# An antibody Fv against an ACT domain-containing protein

The surface we are looking at belongs to an ACT domain-containing protein from Bacteroidota. The antibody covers one side of a helix, the neighboring strands and the loops beside them, a patch that mixes hydrophobic side chains with charges of both signs.

The target sequence: MSSEGNRIVSAKWTTHKILSFLTRIRIMGIDKIGMFNEISNLISKELSINMRTINIEVHDGIFEGILDLYVHNTKDLNNLIMNLIKIKGIDSVRRIETIEG

The starting antibody: VH: EVKLQQSGAELVKPGASVKLSCTASGFSLTFHFMHWVKQRPGQGLEWIGRIFPLVGDVKYDPKFQGKATITVDMYSNIAYLRLTSLTSEDTAVYYCGRNDGIGGLALWGAGTTVTVSS VL: DIELTQSPSSVPVTLGESVSISCRSSTSLLASNGNARFYWFLQRPGQSPQLLIYYTSHRASGVSDRFSGSGSGTDFTLRISRVEAGDFGVYYCLQREEELPTFGSGTKLEIK

The predicted pose of the binder on its target:
Amino acid sequence: MSSEGNRIVSAKWTTHKILSFLTRIRIMGIDKIGMFNEISNLISKELSINMRTINIEVHDGIFEGILDLYVHNTKDLNNLIMNLIKIKGIDSVRRIETIEG
Amino acid sequence: EVKLQQSGAELVKPGASVKLSCTASGFSLTFHFMHWVKQRPGQGLEWIGRIFPLVGDVKYDPKFQGKATITVDMYSNIAYLRLTSLTSEDTAVYYCGRNDGIGGLALWGAGTTVTVSS
Amino acid sequence: DIELTQSPSSVPVTLGESVSISCRSSTSLLASNGNARFYWFLQRPGQSPQLLIYYTSHRASGVSDRFSGSGSGTDFTLRISRVEAGDFGVYYCLQREEELPTFGSGTKLEIK
């Protein structure tokens, strides 16, 4: 359905075209064993969010991830961010510029 | 330039309330933990609390529960600290700070001095 | 509640000397690959605090390599080599292992 704004989003039902928005999220924190699996399981398995790209780098035990994701509305985005920030080792999760210009 | 600009000094009477502001420039508050820190004259730093503006999640040090209220206006990009029932113990400089990607406080405002005097 | 106790509370130093400041945590802080959520700040007279060290040993952007941090468990140290005039002020440690960060008691670095 339509816009999903949630501010600002709404959606239409029937043989609906699923509306989704490309969102870029930056994650930072202290790396740990299983960090990548924990993040990917949360996004894919628990939240069923479509990933476009995932780029993860670790330097000196410090974790940085850039995730491009398709979300349906701001409620889903906010829920994702809240769940990501709860993962032990993650210190920040921020929405950054949308890839689509 | 990324910066935090805090409101000017306050001289207030005991029992009153005051609302301090911290205006962000060069970035949006929405995705950053914003912190408030107290420093009494000649004393150390005390963490008051912080807010995650996206969802309005606020946490306080227990000794500031009921004394301090942290809010954000995301449209104006201003963080606020409201202090109530002021006493001489509330005389201090109050700093706002932004959580950076490393979970530290790399960006600080210059502080707002609150003086509680009859 | 995690309490951080800094020592010494004040240390006089001659320009060009090296100094170490200690911070002891009441509880062992969790670390991953040597990175505990432990930070150091300098507050110069009349100024807001400046972040020096994050994650125990990493220098913040623009911070001189004369500053180095180390430690684990309950014992953390900030070392300042070749002390300069701009290094005088009060140093604070901070931990944020949980959602309740706490600052250390402070160490004043003053000219001898």

All the structures and binding outcomes here come from computation, and none has been measured. Antibody residues carry HC or LC for the heavy or light chain and are numbered sequentially along each chain, without an antibody numbering scheme. Residues with no prefix are the target's.

At the start, HC F33, HC F52, HC L54 and HC V55 cover the helix from N78 to I85, while HC F31 reaches I81 and the strand residues R94 and R95. The light chain lies over G29 to D31 and D60 to I62, and surrounds D91 with LC R37, LC Y55 and LC R96. We compare each mutant with the parent sequence, meaning the best design up to that point.

## The D60 loop and the helix

We begin with LC H58R, and predicted affinity decreases. LC H58, in CDR-L2, rests against D60 and I62. An arginine might seem a natural partner for the aspartate, but this mutant cannot be placed on the target with confidence, so we have no contacts to explain the loss.

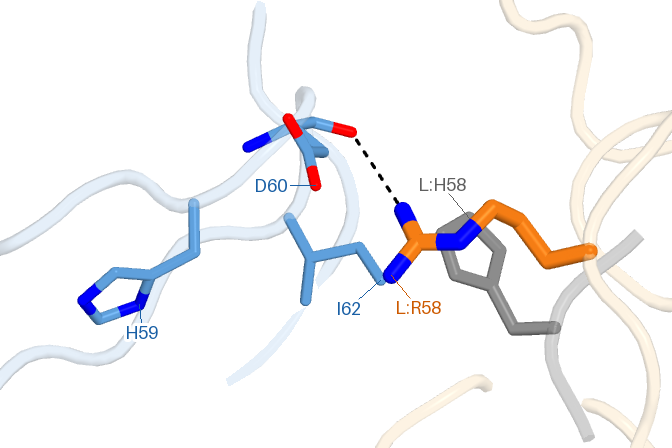
LC H58R beside target H59, D60 and I62, with the old side chain gray, the new one orange and the target's residues blue. These views use one predicted model apiece and draw its polar contacts as dashes; a bond that most other predictions lack is treated as absent in the text.

With HC D57Y, predicted affinity increases. The aspartate in CDR-H2 has no lasting contact, whereas the tyrosine lies against M82, I85 and K86. Nearby, HC F52 picks up I85 and HC V55 picks up N78, although HC F31 leaves I81 and LC R37 loses some contact with G89 and D91. The ring probably helps by covering greasy helix surface that a short acid cannot. This mutant becomes the parent sequence.

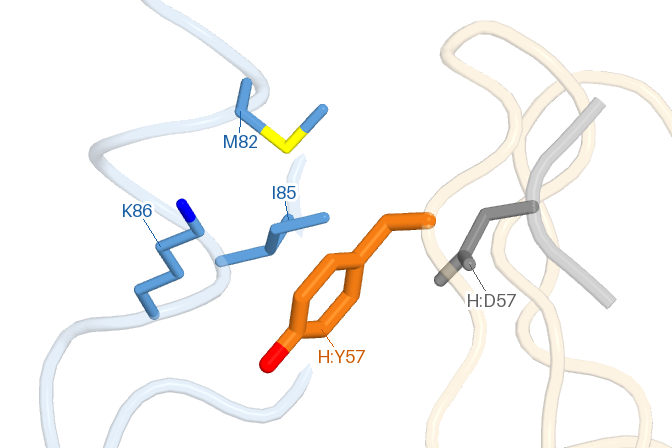
HC D57Y with target M82, I85 and K86.

Next come HC V55T and LC Y55L together, and predicted affinity decreases sharply. In the parent sequence, HC V55 touches N78 and M82. LC Y55 covers G29, I30 and I62 and hydrogen bonds to D91 and the I30 backbone. One replacement puts a polar group by the helix and the other removes a ring and its hydroxyl, but without a reliable pose or separate mutants we cannot divide the blame.

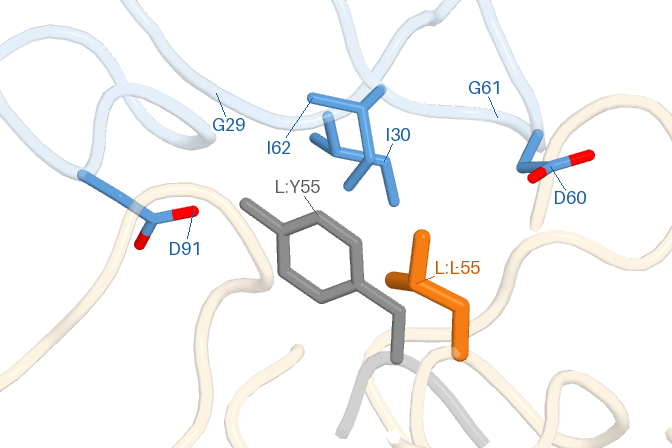
LC Y55L with target G29, I30, D60, G61, I62 and D91.

LC H58E brings a large decrease in predicted affinity. The histidine now sits against D60 and hydrogen bonds to its backbone, while the glutamate puts a negative charge close to that acid. Repulsion is a likely contributor. Since arginine also does worse, though, the site may prefer a compact, mostly neutral ring to a long side chain of either charge.

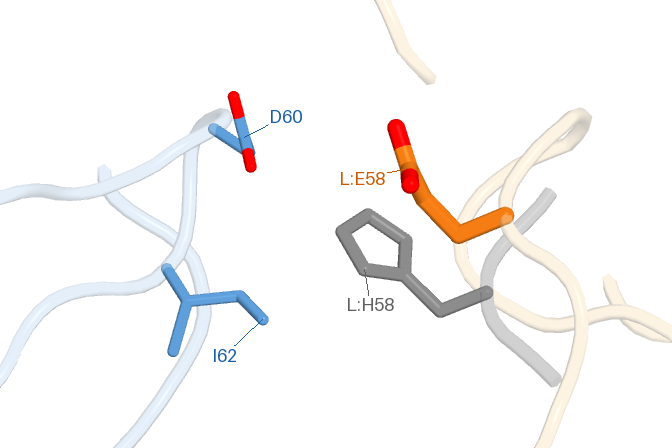
LC H58E with target D60 and I62.

## The helix face and D91

Predicted affinity decreases with HC V55I. Valine touches both N78 and M82, but isoleucine keeps only M82. Its neighbors suffer too: HC F52 loses I85, and HC Y57 loses M82 and I85. New contacts elsewhere, including HC H32 with R94, apparently do not compensate. The extra carbon may unsettle the fit of CDR-H2 against the helix.

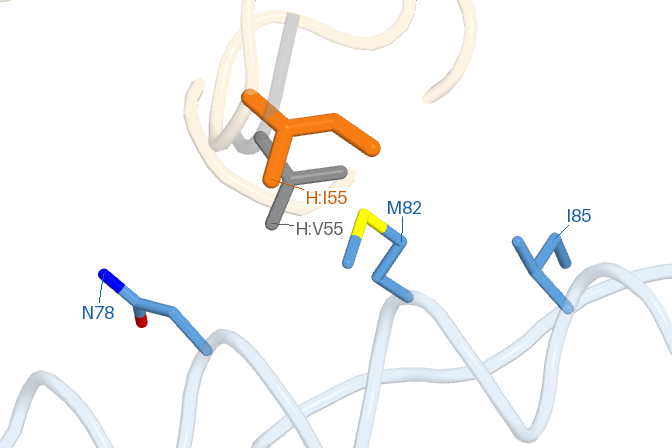
HC V55I with target N78, M82 and I85.

For LC R96N, predicted affinity also decreases. This CDR-L3 arginine forms a salt bridge with D91, and the shorter, neutral asparagine finds no stable partner. Across the interface, HC F52 and HC Y57 both come off I85, while a few contacts form elsewhere. The simplest reading is that pairing with D91 from here takes both reach and positive charge.

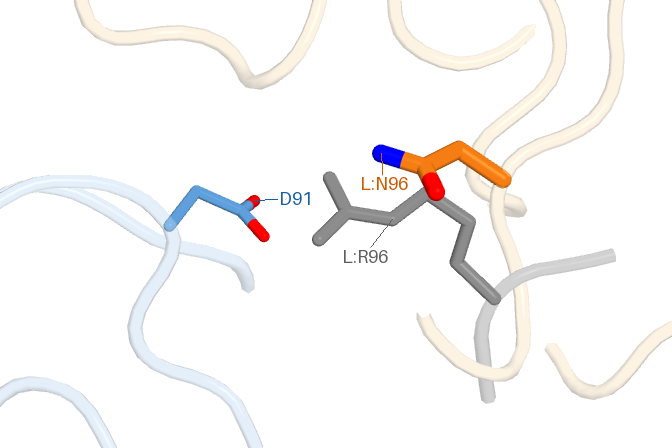
LC R96N with target D91.

Now we remove a single hydroxyl with LC Y55F, and predicted affinity decreases. Phenylalanine still covers I30 and I62, but the hydrogen bonds to D91 and the I30 backbone disappear, as does the contact with G29. This suggests that the tyrosine does two jobs, covering hydrophobic surface with its ring and satisfying polar groups with its tip.

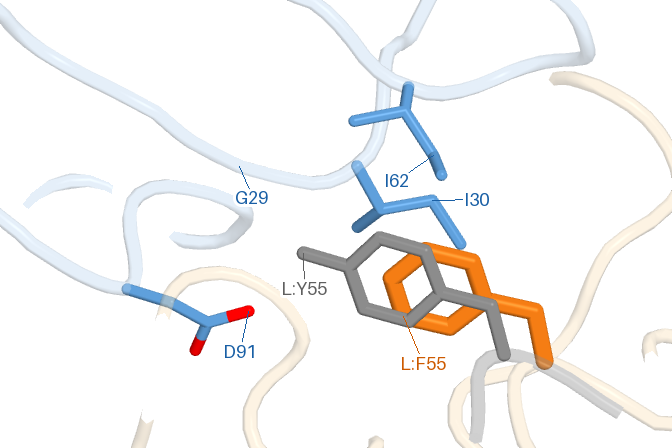
LC Y55F with target G29, I30, I62 and D91.

HC Y57K produces a steep decrease in predicted affinity. The tyrosine spans M82, I85 and K86, and the lysine mutant yields no trustworthy pose. Lysine might be repelled by K86, but aspartate is also inferior here, so the lack of a broad ring is the explanation that covers both.

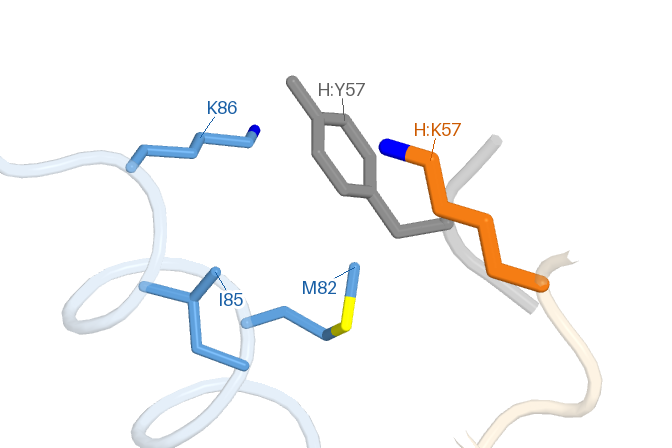
HC Y57K with target M82, I85 and K86.

## The strands and the D31 loop

Moving to CDR-H3, we make HC G101D, and predicted affinity increases. Glycine only grazes M28, D91 and S92. Aspartate forms a salt bridge with R26, hydrogen bonds to S92 and sits against both M28 and S92. A short acid seems well matched to strands that offer an arginine and a hydroxyl close together. We carry this replacement forward in the parent sequence.

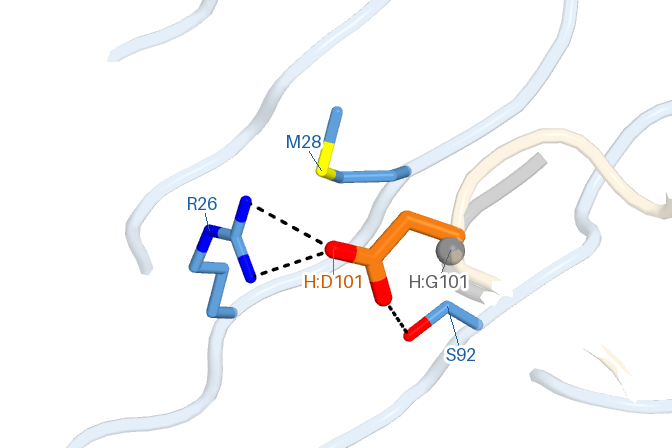
HC G101D with target R26, M28 and S92.

With HC F52G, the decrease in predicted affinity is large. The phenylalanine lies on I81 and I85, and without it the complex cannot be modelled confidently. Glycine would leave those isoleucines uncovered and could also loosen CDR-H2, though we have no dependable structure to confirm either effect.

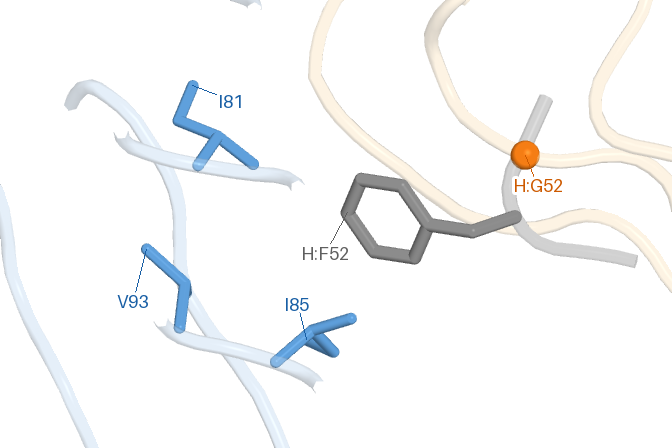
HC F52G with target I81, I85 and V93.

LC N33S leaves predicted affinity about the same. The CDR-L1 asparagine only brushes D31. Serine hydrogen bonds to the D31 backbone, but next door LC S32 gives up its own bond to that backbone. The interaction appears simply to change hands, and we keep the parent sequence.

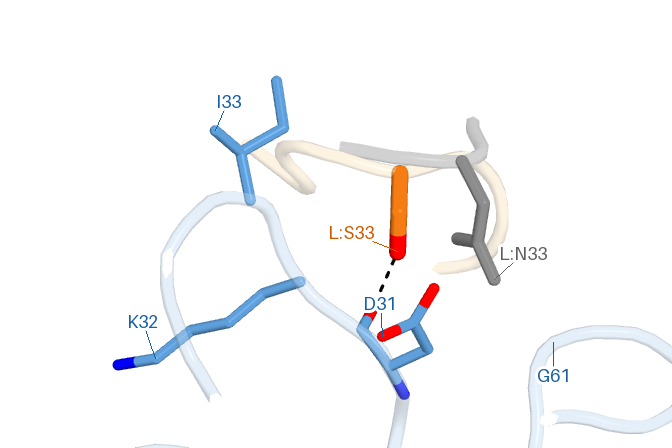
LC N33S with target D31, K32, I33 and G61.

Predicted affinity is essentially unchanged by HC G103H. Glycine makes glancing contact with D91, and histidine has no persistent contact at all. Around it, HC I102 takes over M28 from HC D101, and HC N99 loses a hydrogen bond to the D91 backbone. The loop seems to accommodate the ring without benefiting, so glycine stays.

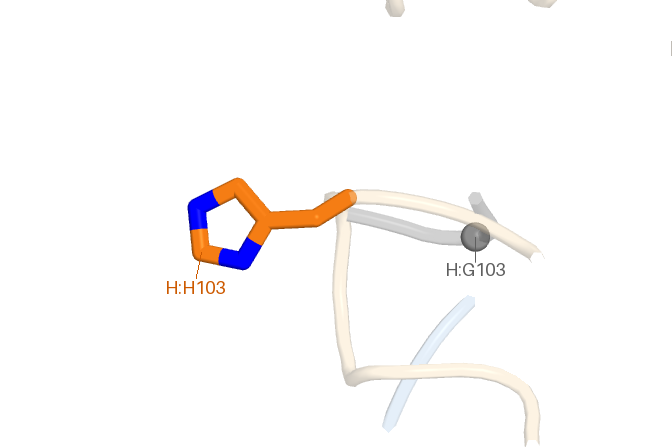
HC G103H, with the old binder laid onto the new pose and no target residue near enough to draw.

When we combine HC F31Y with HC I102V, predicted affinity increases. In CDR-H1, tyrosine lies against R94 and R95 just as phenylalanine does. In CDR-H3, isoleucine contacts I62, while the smaller valine only skims M28 and D91. These contacts do not explain the gain, and we cannot credit either replacement alone. Both enter the parent sequence.

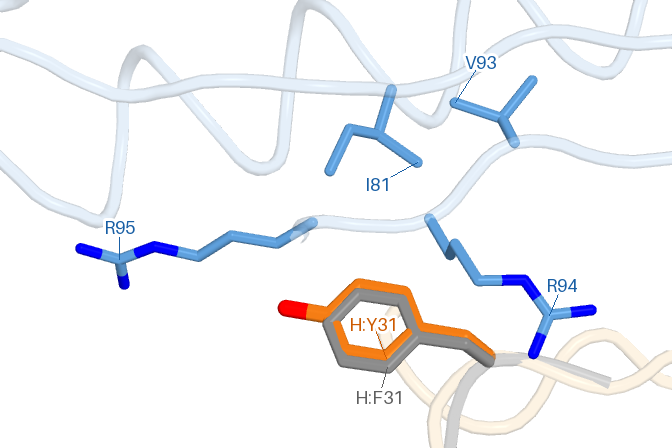
HC F31Y with target I81, V93, R94 and R95.

## Around K88, I30 and the hydrophobic and basic patches

LC E97Y makes no appreciable difference to predicted affinity. The CDR-L3 glutamate has no regular partner on the target, while tyrosine leans on K88 and hydrogen bonds to it. Perhaps a flexible, water-exposed lysine offers little reward for being held. The replacement is not kept.

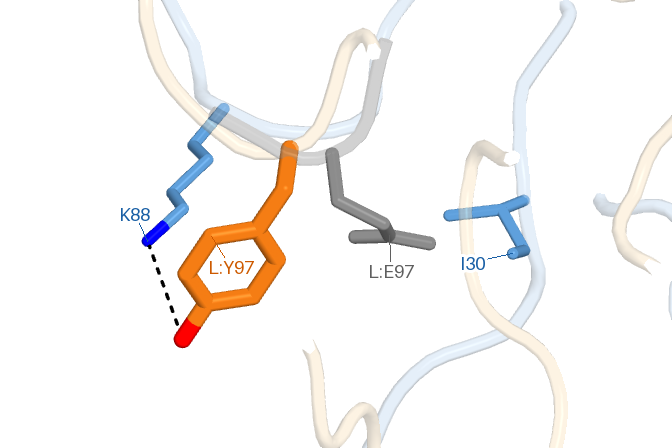
LC E97Y with target I30 and K88.

Back in CDR-L1, predicted affinity decreases with LC N35I. Asparagine now makes only slight contact with I30 and D60, and isoleucine settles against I30 and G61. However, LC Y55 loses its hydrogen bond to the I30 backbone, and HC D101 trades its side-chain grip on S92 for a backbone bond. Although LC R37 gains contacts, the branched hydrophobe may disturb more than it adds.

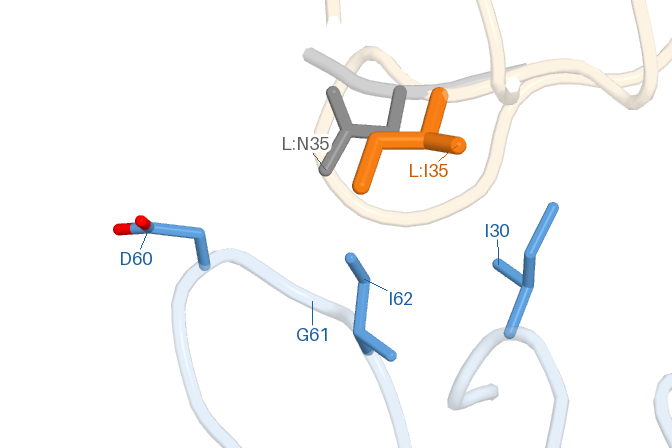
LC N35I with target I30, D60, G61 and I62.

We then reverse two earlier replacements, with HC Y31F and HC D101G, and predicted affinity decreases. Either ring at HC position 31 contacts R94 and R95. HC D101, however, now pairs with both R26 and R94 and hydrogen bonds to S92, and glycine only skirts the strands. Losing the acid is a plausible cause, given its earlier gain alone, but this pair does not separate the two effects.

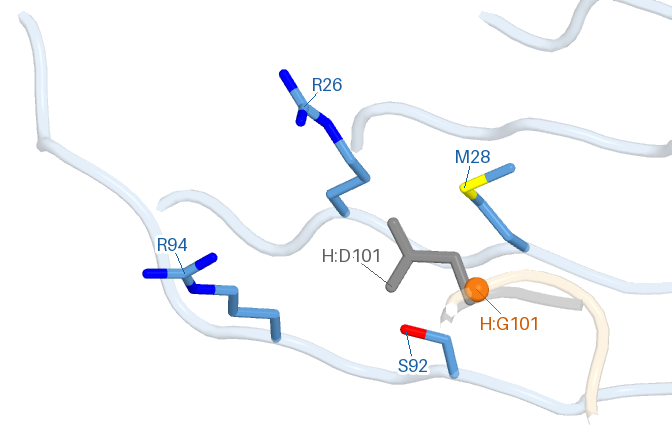
HC D101G with target R26, M28, S92 and R94.

HC F52L gives a decrease in predicted affinity. Leucine is hydrophobic, yet it keeps no steady hold on I81 or I85, where phenylalanine touches both. HC Y57 also slips off I85 and K86. Taken with the glycine mutant, this suggests that a full aromatic ring is needed to reach the helix and perhaps to support its neighbor.

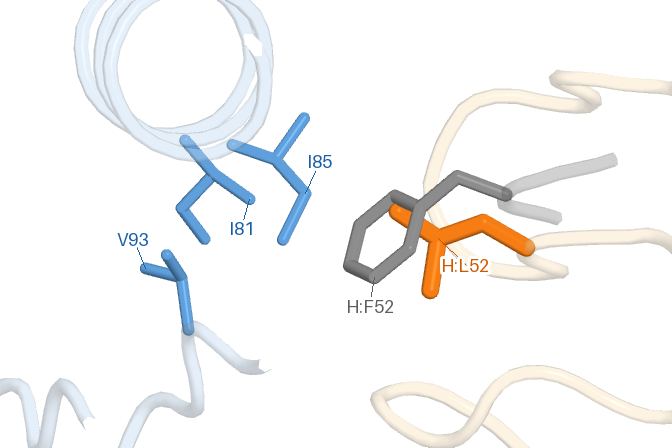
HC F52L with target I81, I85 and V93.

With LC N35Q, predicted affinity holds roughly level. The longer amide rests on I30, where asparagine only brushes I30 and D60. As with isoleucine, closer contact with I30 brings no gain, though the polar side chain seems better tolerated. The parent sequence stands.

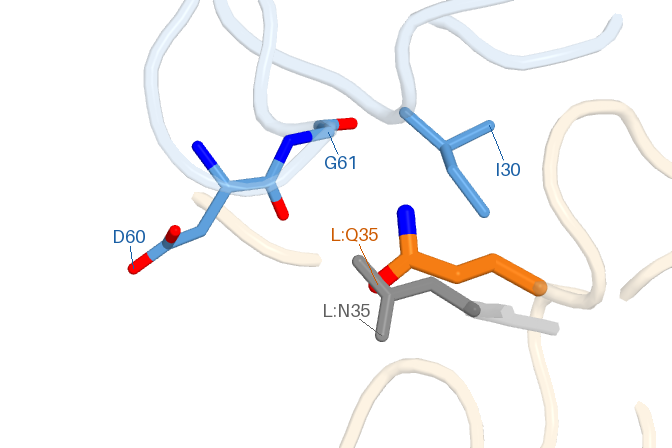
LC N35Q with target I30, D60 and G61.

## The whole interface

The best design overall carries HC F31Y, HC D57Y, HC G101D and HC I102V, with the light chain unchanged. Its predicted affinity is far higher than that of the starting antibody, and its interface is modelled with confidence.

Its sequence: VH: EVKLQQSGAELVKPGASVKLSCTASGFSLTYHFMHWVKQRPGQGLEWIGRIFPLVGYVKYDPKFQGKATITVDMYSNIAYLRLTSLTSEDTAVYYCGRNDDVGGLALWGAGTTVTVSS VL: DIELTQSPSSVPVTLGESVSISCRSSTSLLASNGNARFYWFLQRPGQSPQLLIYYTSHRASGVSDRFSGSGSGTDFTLRISRVEAGDFGVYYCLQREEELPTFGSGTKLEIK

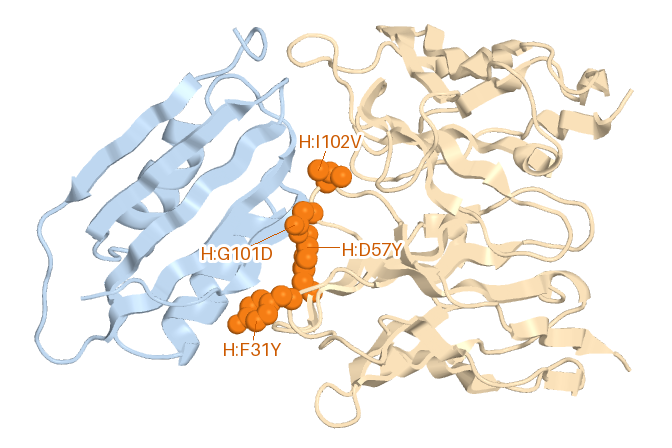
The whole final complex, with the target pale blue, the binder pale orange and the side chains that differ from the start as orange spheres.

So what does this target want from a binder? On the helix, the predictions favor aromatic cover for I81, I85 and K86, supplied by HC F52 and HC Y57, with the compact HC V55 against N78 and M82. On the strands, they favor a short acid at HC position 101, within reach of R26, R94 and S92. A ring at HC position 31 lies against R94 and R95, with tyrosine favored as part of a pair with HC V102.

Around D91, the modelled interface relies on positive charge and hydrogen bonding. LC R37 and LC R96 form salt bridges, while LC Y55 bonds to the acid and covers I30 and I62. Beside D60 and I62, histidine is the preferred residue among those tried at LC position 58.

The predictions argue against shrinking HC F52, enlarging HC V55, putting charged side chains at HC position 57 or LC position 58, or placing isoleucine at LC position 35. They also argue against stripping away the hydroxyl of LC Y55 or the charge of LC R96. Extra contacts at the rim, with K88 or the D31 loop, bring no predicted gain, so the favored design concentrates on the hydrophobic helix, the basic strands and D91.